# Designing a minibinder against adenine phosphoribosyltransferase

The target is adenine phosphoribosyltransferase from Chloroflexota.

Target sequence: MPDTDLTRALGRAGLVQFGRYIQPDGSAWPVALRLRWLPSYPALLGEVAAALEPLLNGLPGDRVLTTVDATPIGIALGLRTGLPVVYPYGRVLDYTAAYAIEGAYDVGHPTLLLADVLVDAAHADAITALARRVGLDVEAVLAVIDVGLGARAGLEAAGYAVRSALALREMLPVLEGVDLLPSRMRGTVEKWLDEYGE

Starting binder sequence: GSYDDEGEDYSASAERDGSDITATIKYTDEDGYENEQYIFFNADDEDSHDFLNRLFDDPDDEEAIERAYRQGQREMVKEAFKLARKLLKE

Predicted complex (target, then binder):
């Protein structure tokens, strides 16, 4: 059963927005997922972390590695689970554009990688690059929301288990059912997912 | 019907089609991209009427104020909601 309570909470908090959002490549998305705002909603951040916790079942991991945008969510998850968190942090040297991985870890530690959202194949490539940077043994990628634009397939092809608390396509009927998303706009988002998703 | 209003770095509008009311905020984000945010109300929905009336008729209604504020912390959201409220009365 999809987590309908979390979907409603995210929608009522304004973190799932609908409209026309221009991306760096010039394309227009009908949706924006404002998960970077979660630290301003501490109770909701806690609910997100709680929804991620069951996704850990059956996975070997003794710490969490976050993407840049997932660091606050990872910290909340770490507080609930006792898992140490490591995360990308500011450039130390000018000759690379890559963030250093901050925190206490050693080569070979079994690690769960956490993203806030999963997007497309290019995003899967970036996550894969992060997973390979510091010798951590990453076997799974967790996310709050799978947008459904191909990242899951790309990560699975790279050898990772992929789990998400929510999938955007499954959130739409829940948001419609509480009048946060009219049927016409739901159709627009579904057409977009059909055209660009995998 | 429809209504428009324009602020310094945004424009707000609202349109009604049958029972569906769409409040739209057009704005330029910090990276220079021009975006549109849609916020939906339904004229047959008691919650839509209750929220919009409380937001503007009772300046001490903390629940309504907090709900409006959660729409992304943009001041222009309240202007769009004012226009949507006008359309409820059609």

All structures and binding effects described here are model predictions, not experimental findings.

## Trial 1

We try Glu36→Asn/Tyr38→Leu, and predicted binding to the target drops. Both positions lie on the binder's fourth strand and keep their backbone hydrogen bonds, 36 to target Arg20 and 38 to target Phe18. Asn36 also rests against Arg20, as the glutamate does. The clearer difference is at 38: tyrosine covers target Phe18, Gly19 and Met185, whereas leucine packs only against Gly19. Losing the ring probably exposes a hydrophobic patch, although removing a negative charge beside Arg20 could also matter. The starting design remains the baseline.

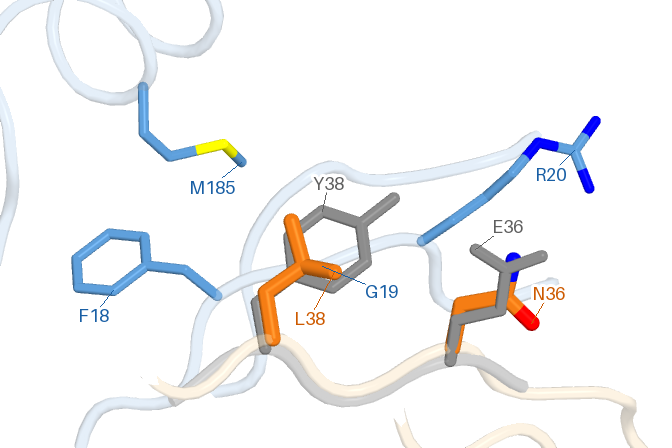
Binder Tyr38→Leu and Glu36→Asn beside target Phe18, Gly19, Arg20 and Met185, with old side chains in gray, new ones in orange and target residues in blue. These views use one predicted model apiece and draw its polar contacts as dashes; a bond that most other predictions lack is treated as absent in the text.

## Trial 2

If the binder carries Tyr33→Lys/Pro59→Asp/Leu87→Val, it is predicted to bind about as strongly as before. Tyr33, on the fourth strand, lies against target Ile22 and Pro24. Lysine, whose long stem can supply some nonpolar surface, keeps only the Ile22 contact, so the Pro24 contact seems dispensable. Binder positions 59, in a loop, and 87, in the third helix, have no lasting contact with the target. The baseline is unchanged.

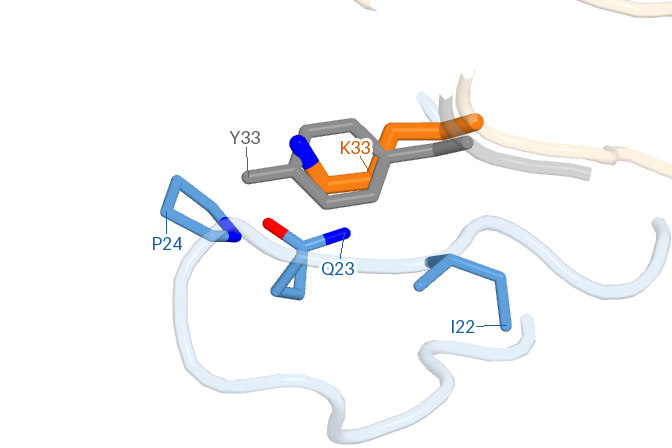
Binder Tyr33→Lys beside target Ile22, Gln23 and Pro24.

## Trial 3

In the Thr28→Ile/Tyr33→Phe variant, the modelled interaction with the target is essentially preserved. Phenylalanine covers target Ile22 and Pro24 just as tyrosine does, suggesting that the hydroxyl adds little. Position 28, on the binder's third strand, stays out of contact. Binder Asp45 also ceases to sit near the like-charged target Asp179, without evident benefit. We keep the baseline.

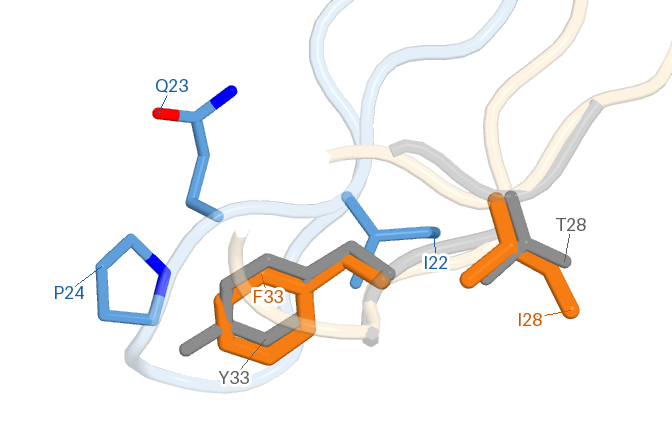
Binder Tyr33→Phe and Thr28→Ile, shown with target Ile22, Gln23 and Pro24.

## Trial 4

With Asp17→Gln/Phe40→Leu in place, the binder is predicted to underperform the baseline. Phe40, on the fourth strand, nestles against target Phe18, Pro182 and Met185. Leucine keeps Pro182 but trades the other hydrophobic partners for Asp179, a poor match for a nonpolar side chain. On the binder's second strand, Gln17 gives up only a glancing contact with target Arg184. The missing ring is the likelier cause, and neither mutation is kept.

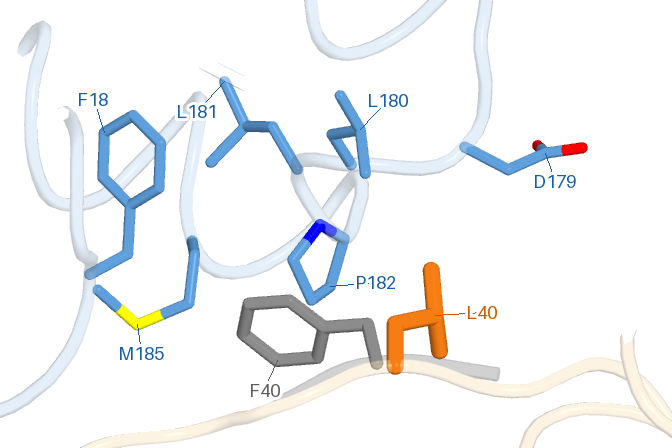
Binder Phe40→Leu among target Phe18, Asp179, Leu180, Leu181, Pro182 and Met185.

## Trial 5

We try Asp47→Glu/Ser48→His/Gln71→Gly, and binding rises, according to the model. Positions 47 and 48, in the binder's first helix, start without steady target contacts. Now Glu47 grazes target Arg12, and the larger His48 reaches target Asp179. In a binder loop, Gln71 only brushes target Arg12 and Gly14, whereas Gly71 forms a backbone hydrogen bond to target Tyr41. Glycine's small size and flexibility may let the loop approach more closely. The credit cannot be divided, and all three mutations enter the new baseline.

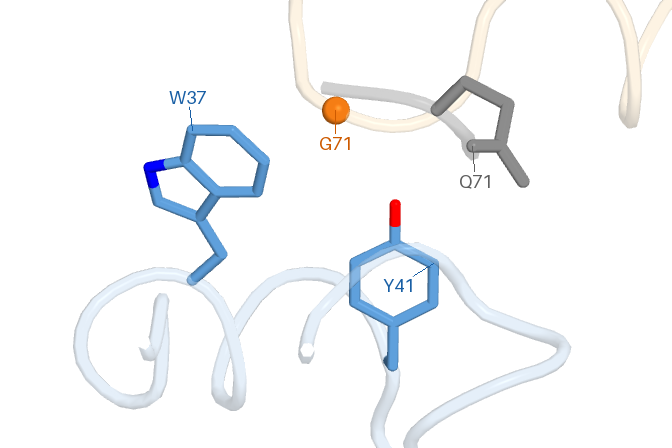
Binder Gln71→Gly near target Trp37 and Tyr41, with the old binder superposed on the new pose.

## Trial 6

If the binder carries Asp20→Glu/Asn35→Tyr, it is expected to bind less strongly. Asn35, on the fourth strand, packs against target Tyr21 and hydrogen-bonds to the backbone of target Ile22. Tyrosine keeps the packing but loses the bond, and binder Tyr33 and Glu36 lose their packing on target Ile22 and Arg20, respectively.

There are gains too. Glu20, on the third strand, touches target Pro182 and forms a salt bridge with Arg184. Binder Thr22, Asn42 and Arg70 acquire contacts with target Arg184, Asp179 and Trp37, respectively. These apparently fail to offset the disturbance along the fourth strand, and the baseline stands.

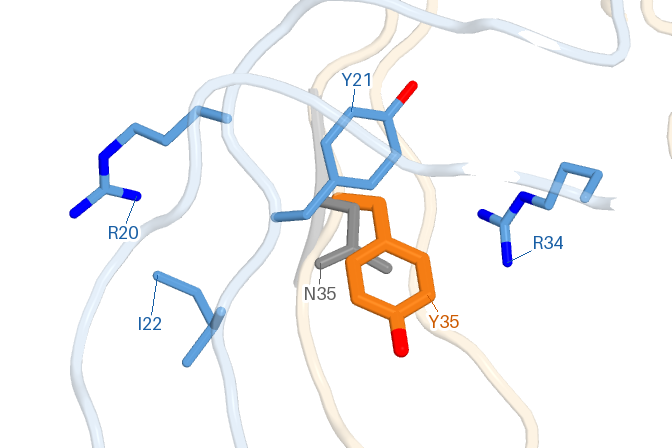
Binder Asn35→Tyr beside target Arg20, Tyr21, Ile22 and Arg34.

## Trial 7

In the Asn35→Asp/His48→Phe/Arg70→Tyr variant, the predicted interaction is greatly weakened. The model cannot place this binder reliably, so only the old contacts can guide us. Binder Asn35 bonds to the backbone of target Ile22, His48 lies against target Asp179, and the loop residue Arg70 packs on target Ala13 and bonds to the backbone of Arg12. Aspartate lacks asparagine's hydrogen-bond donor, and phenylalanine is a poor partner for a carboxylate, but no single mutation can be blamed. All three are discarded.

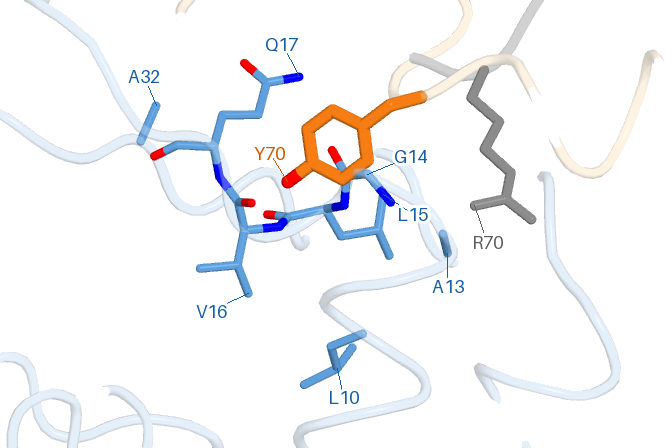
Binder Arg70→Tyr near target Leu10, Ala13, Gly14, Leu15, Val16, Gln17 and Ala32, with the variant superposed on the earlier design's pose.

## Trial 8

With Thr22→Asn/Glu47→Gln/Gly71→Phe in place, the binder appears, in the model, to fall short of the baseline. Phe71 packs against target Gly14, but the backbone hydrogen bond from this position to target Tyr41 disappears. As with the original glutamine, a side chain here may hinder the loop's approach. Gln47 loses the faint contact with target Arg12, while position 22, on the binder's third strand, has no steady contact either way. The baseline is retained.

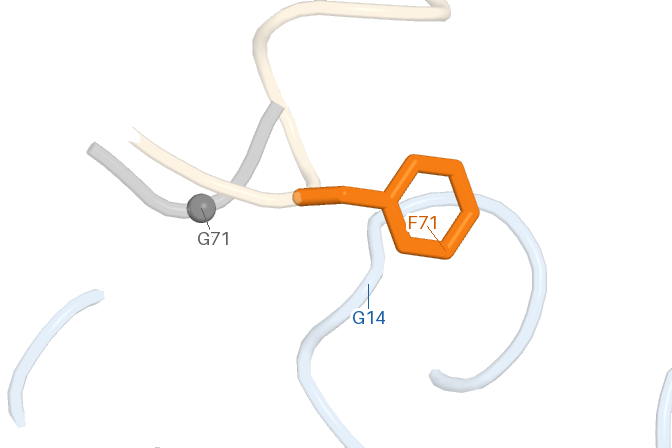
Binder Gly71→Phe beside target Gly14, with the old binder superposed on the new pose.

## Trial 9

We try Asn42→Asp/Glu47→Arg, and computed binding drops. Arg47 forms a salt bridge with target Asp179 in place of the glutamate's light touch on target Arg12. However, binder His48 loses its packing on Asp179, and Asp42, on the fourth strand, loses the asparagine's slight contact with that same residue, perhaps through repulsion. A new salt bridge may bring no net gain when neighbouring contacts are given up. Neither mutation is carried forward.

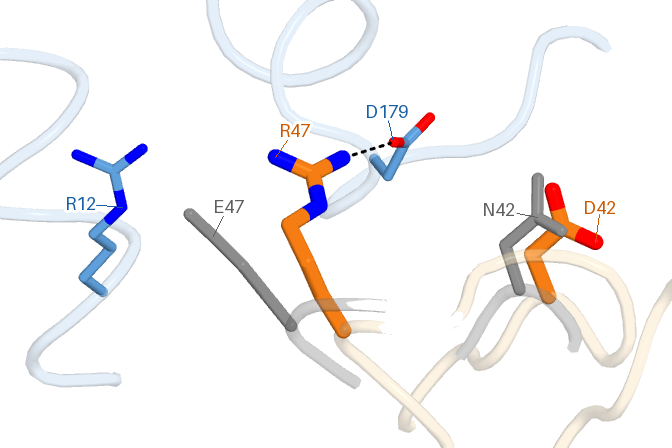
Binder Glu47→Arg and Asn42→Asp with target Arg12 and Asp179.

## Trial 10

If the binder carries Gln37→Leu/Arg70→Tyr, it is predicted to bind more strongly. Leu37, on the fourth strand, packs against target Gln17 as the glutamine does, but with a nonpolar surface. Tyr70 gives up the arginine's bond to the backbone of target Arg12, keeps Ala13, and adds packing on Gly14 and a backbone hydrogen bond to Tyr41. A flat ring plausibly suits the shallow surface formed by alanine and glycine. Binder Asp45 and Arg67 also settle against target Asp179 and Arg12, respectively, despite the like charges.

Both mutations join the baseline. Since Tyr70 is accommodated here, the result of trial 7 more likely stems from Asp35, Phe48 or the combination.

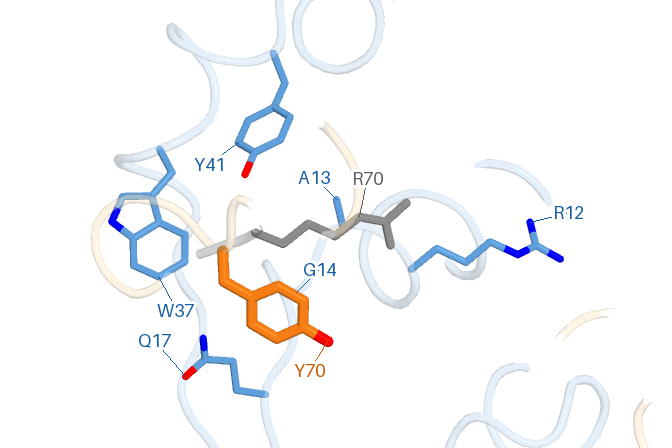
Binder Arg70→Tyr among target Arg12, Ala13, Gly14, Gln17, Trp37 and Tyr41.

## Trial 11

In the Tyr27→Trp/Gln73→Pro variant, the modelled interaction is weakened. Tyr27, on the third strand, hydrogen-bonds to target Arg34. Tryptophan lacks the hydroxyl and leans on target Tyr21 instead. The loop residue Gln73 bonds to target Gln17 and packs on Trp37, and proline does neither. Binder Tyr70 gains a backbone bond to target Gln17 but leaves Ala13, while binder Tyr33 and Asn35 lose their packing on target Pro24 and Tyr21. Either lost side-chain hydrogen bond could matter, and the baseline stays.

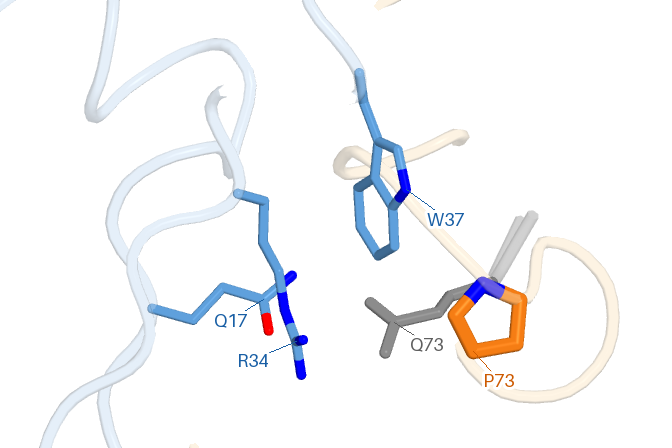
Binder Gln73→Pro near target Gln17, Arg34 and Trp37.

## Trial 12

With Asp45→Asn/Tyr69→Phe/Leu88→Met in place, the binder is predicted roughly to match the baseline. In a binder loop, Asn45 replaces a like-charge pairing with a hydrogen bond to target Asp179. This looks favourable, and the contacts do not explain why no gain follows. Phe69, in the second helix, packs on target Tyr41 as the tyrosine does, and position 88, in the third helix, stays off the interface. The mutations are not adopted.

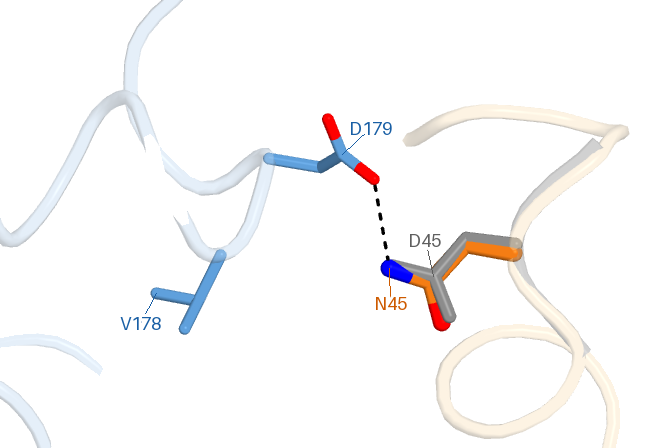
Binder Asp45→Asn beside target Val178 and Asp179.

## Trial 13

We try Leu37→Phe/Glu66→Val/Arg67→Val, and predicted binding drops. Phe37 still packs on target Gln17 and finds no new partner. In the binder's second helix, Val66 loses a marginal contact with target Tyr41, and Val67 no longer reaches target Arg12. Binder Asp45 also stops packing on target Asp179. Arginine's packing at 67 may be worth more than its charge costs, and valine is a poor helix former, but neither effect is isolated. The baseline is unchanged.

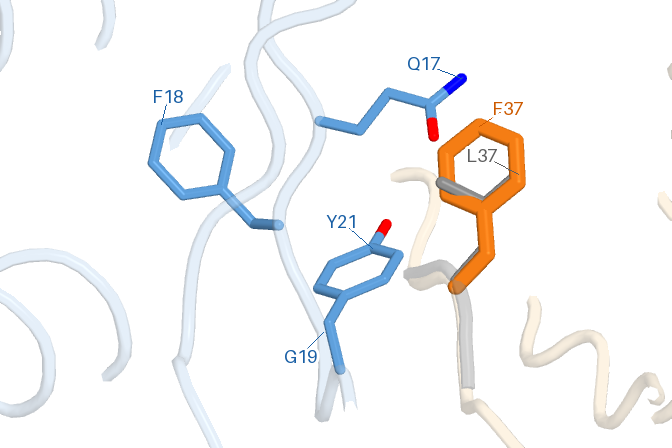
Binder Leu37→Phe beside target Gln17, Phe18, Gly19 and Tyr21.

## Trial 14

If the binder carries Asp4→Ser/Phe41→Leu, it is expected to bind about as strongly as the baseline. Position 4, on the first strand, has no steady target contact. Neither does Phe41, and its replacement only skims target Asp179. Side chains alternate faces along a strand, which may explain why 41 seems more forgiving than its neighbour 40. We keep the baseline.

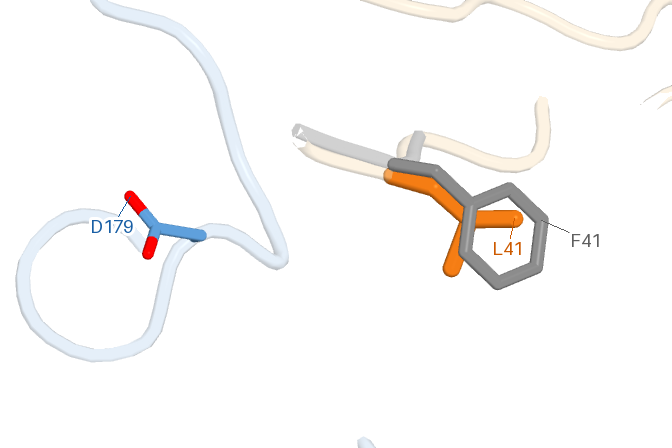
Binder Phe41→Leu near target Asp179.

## Trial 15

In the Tyr27→His/Arg67→Tyr/Tyr70→Met variant, the computed interaction is greatly weakened. The shorter His27 loses the hydrogen bond to target Arg34, and Tyr67 only grazes target Arg12. Met70 packs on target Gly14 and Gln17 but loses Ala13 and the backbone bond to Tyr41. Binder Gly71 loses its own bond to Tyr41, and binder Asp45 its packing on target Asp179. The size of the drop probably reflects several anchors loosening together. None of these mutations is kept.

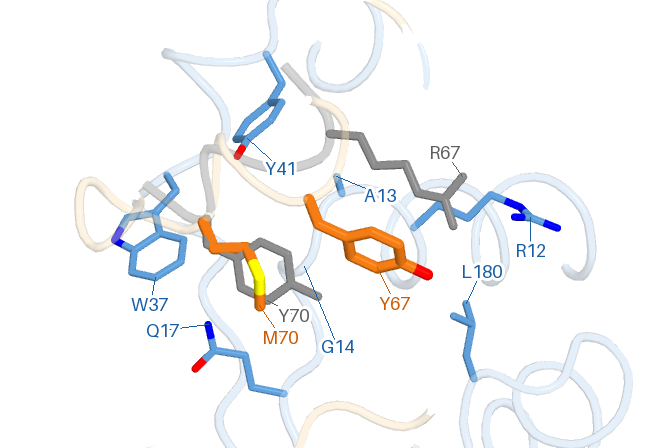
Binder Tyr70→Met and Arg67→Tyr among target Arg12, Ala13, Gly14, Gln17, Trp37, Tyr41 and Leu180.

## The resulting design

The best design is the baseline from trial 10, which carries Gln37→Leu/Asp47→Glu/Ser48→His/Arg70→Tyr/Gln71→Gly. It is predicted to bind far better than the starting design, and its interface is modelled with confidence.

Final binder sequence: GSYDDEGEDYSASAERDGSDITATIKYTDEDGYENELYIFFNADDEEHHDFLNRLFDDPDDEEAIERAYYGGQREMVKEAFKLARKLLKE

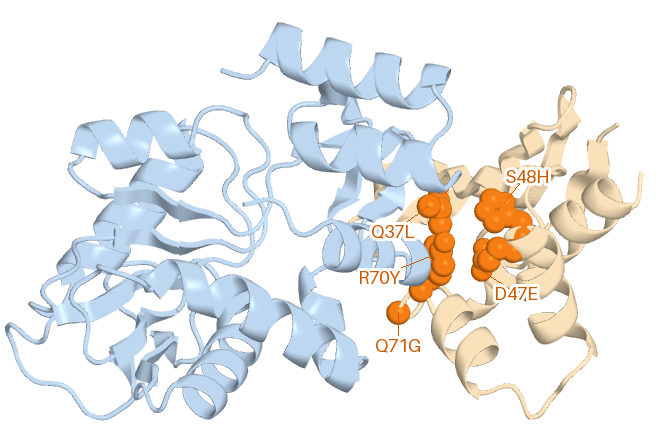
The whole final complex, with the target in pale blue, the binder in pale orange and side chains that differ from the start as orange spheres.

## What the predictions favor

Because mutations were made in groups, preferences at single positions are inferences. The core of the interface is the binder's fourth strand, paired through positions 36 and 38 with the backbone of target Arg20 and Phe18. The predictions favor aromatic rings at binder 38 and 40, over the hydrophobic patch around target Phe18, Pro182 and Met185. They also favor Asn35 for bonding to the backbone of target Ile22, Leu37 against target Gln17, and Tyr27 for reaching target Arg34.

A second anchor is the binder loop at 70 to 73. Here the preferred set is tyrosine at 70 over target Ala13 and Gly14, glycine at 71 for the backbone bond to target Tyr41, and glutamine at 73 against target Gln17 and Trp37. Alongside it, binder Arg67 packs on target Arg12, and binder His48 on target Asp179. Binder positions 33, 41, 45 and 69 tolerate the substitutions tried.

The predictions argue against shrinking the rings at 38 and 40, replacing the hydrogen-bonding side chains at 27, 35 and 73, or adding bulk at 71. They also caution against judging by charge alone: new salt bridges bring no predicted gain when established contacts are lost with them.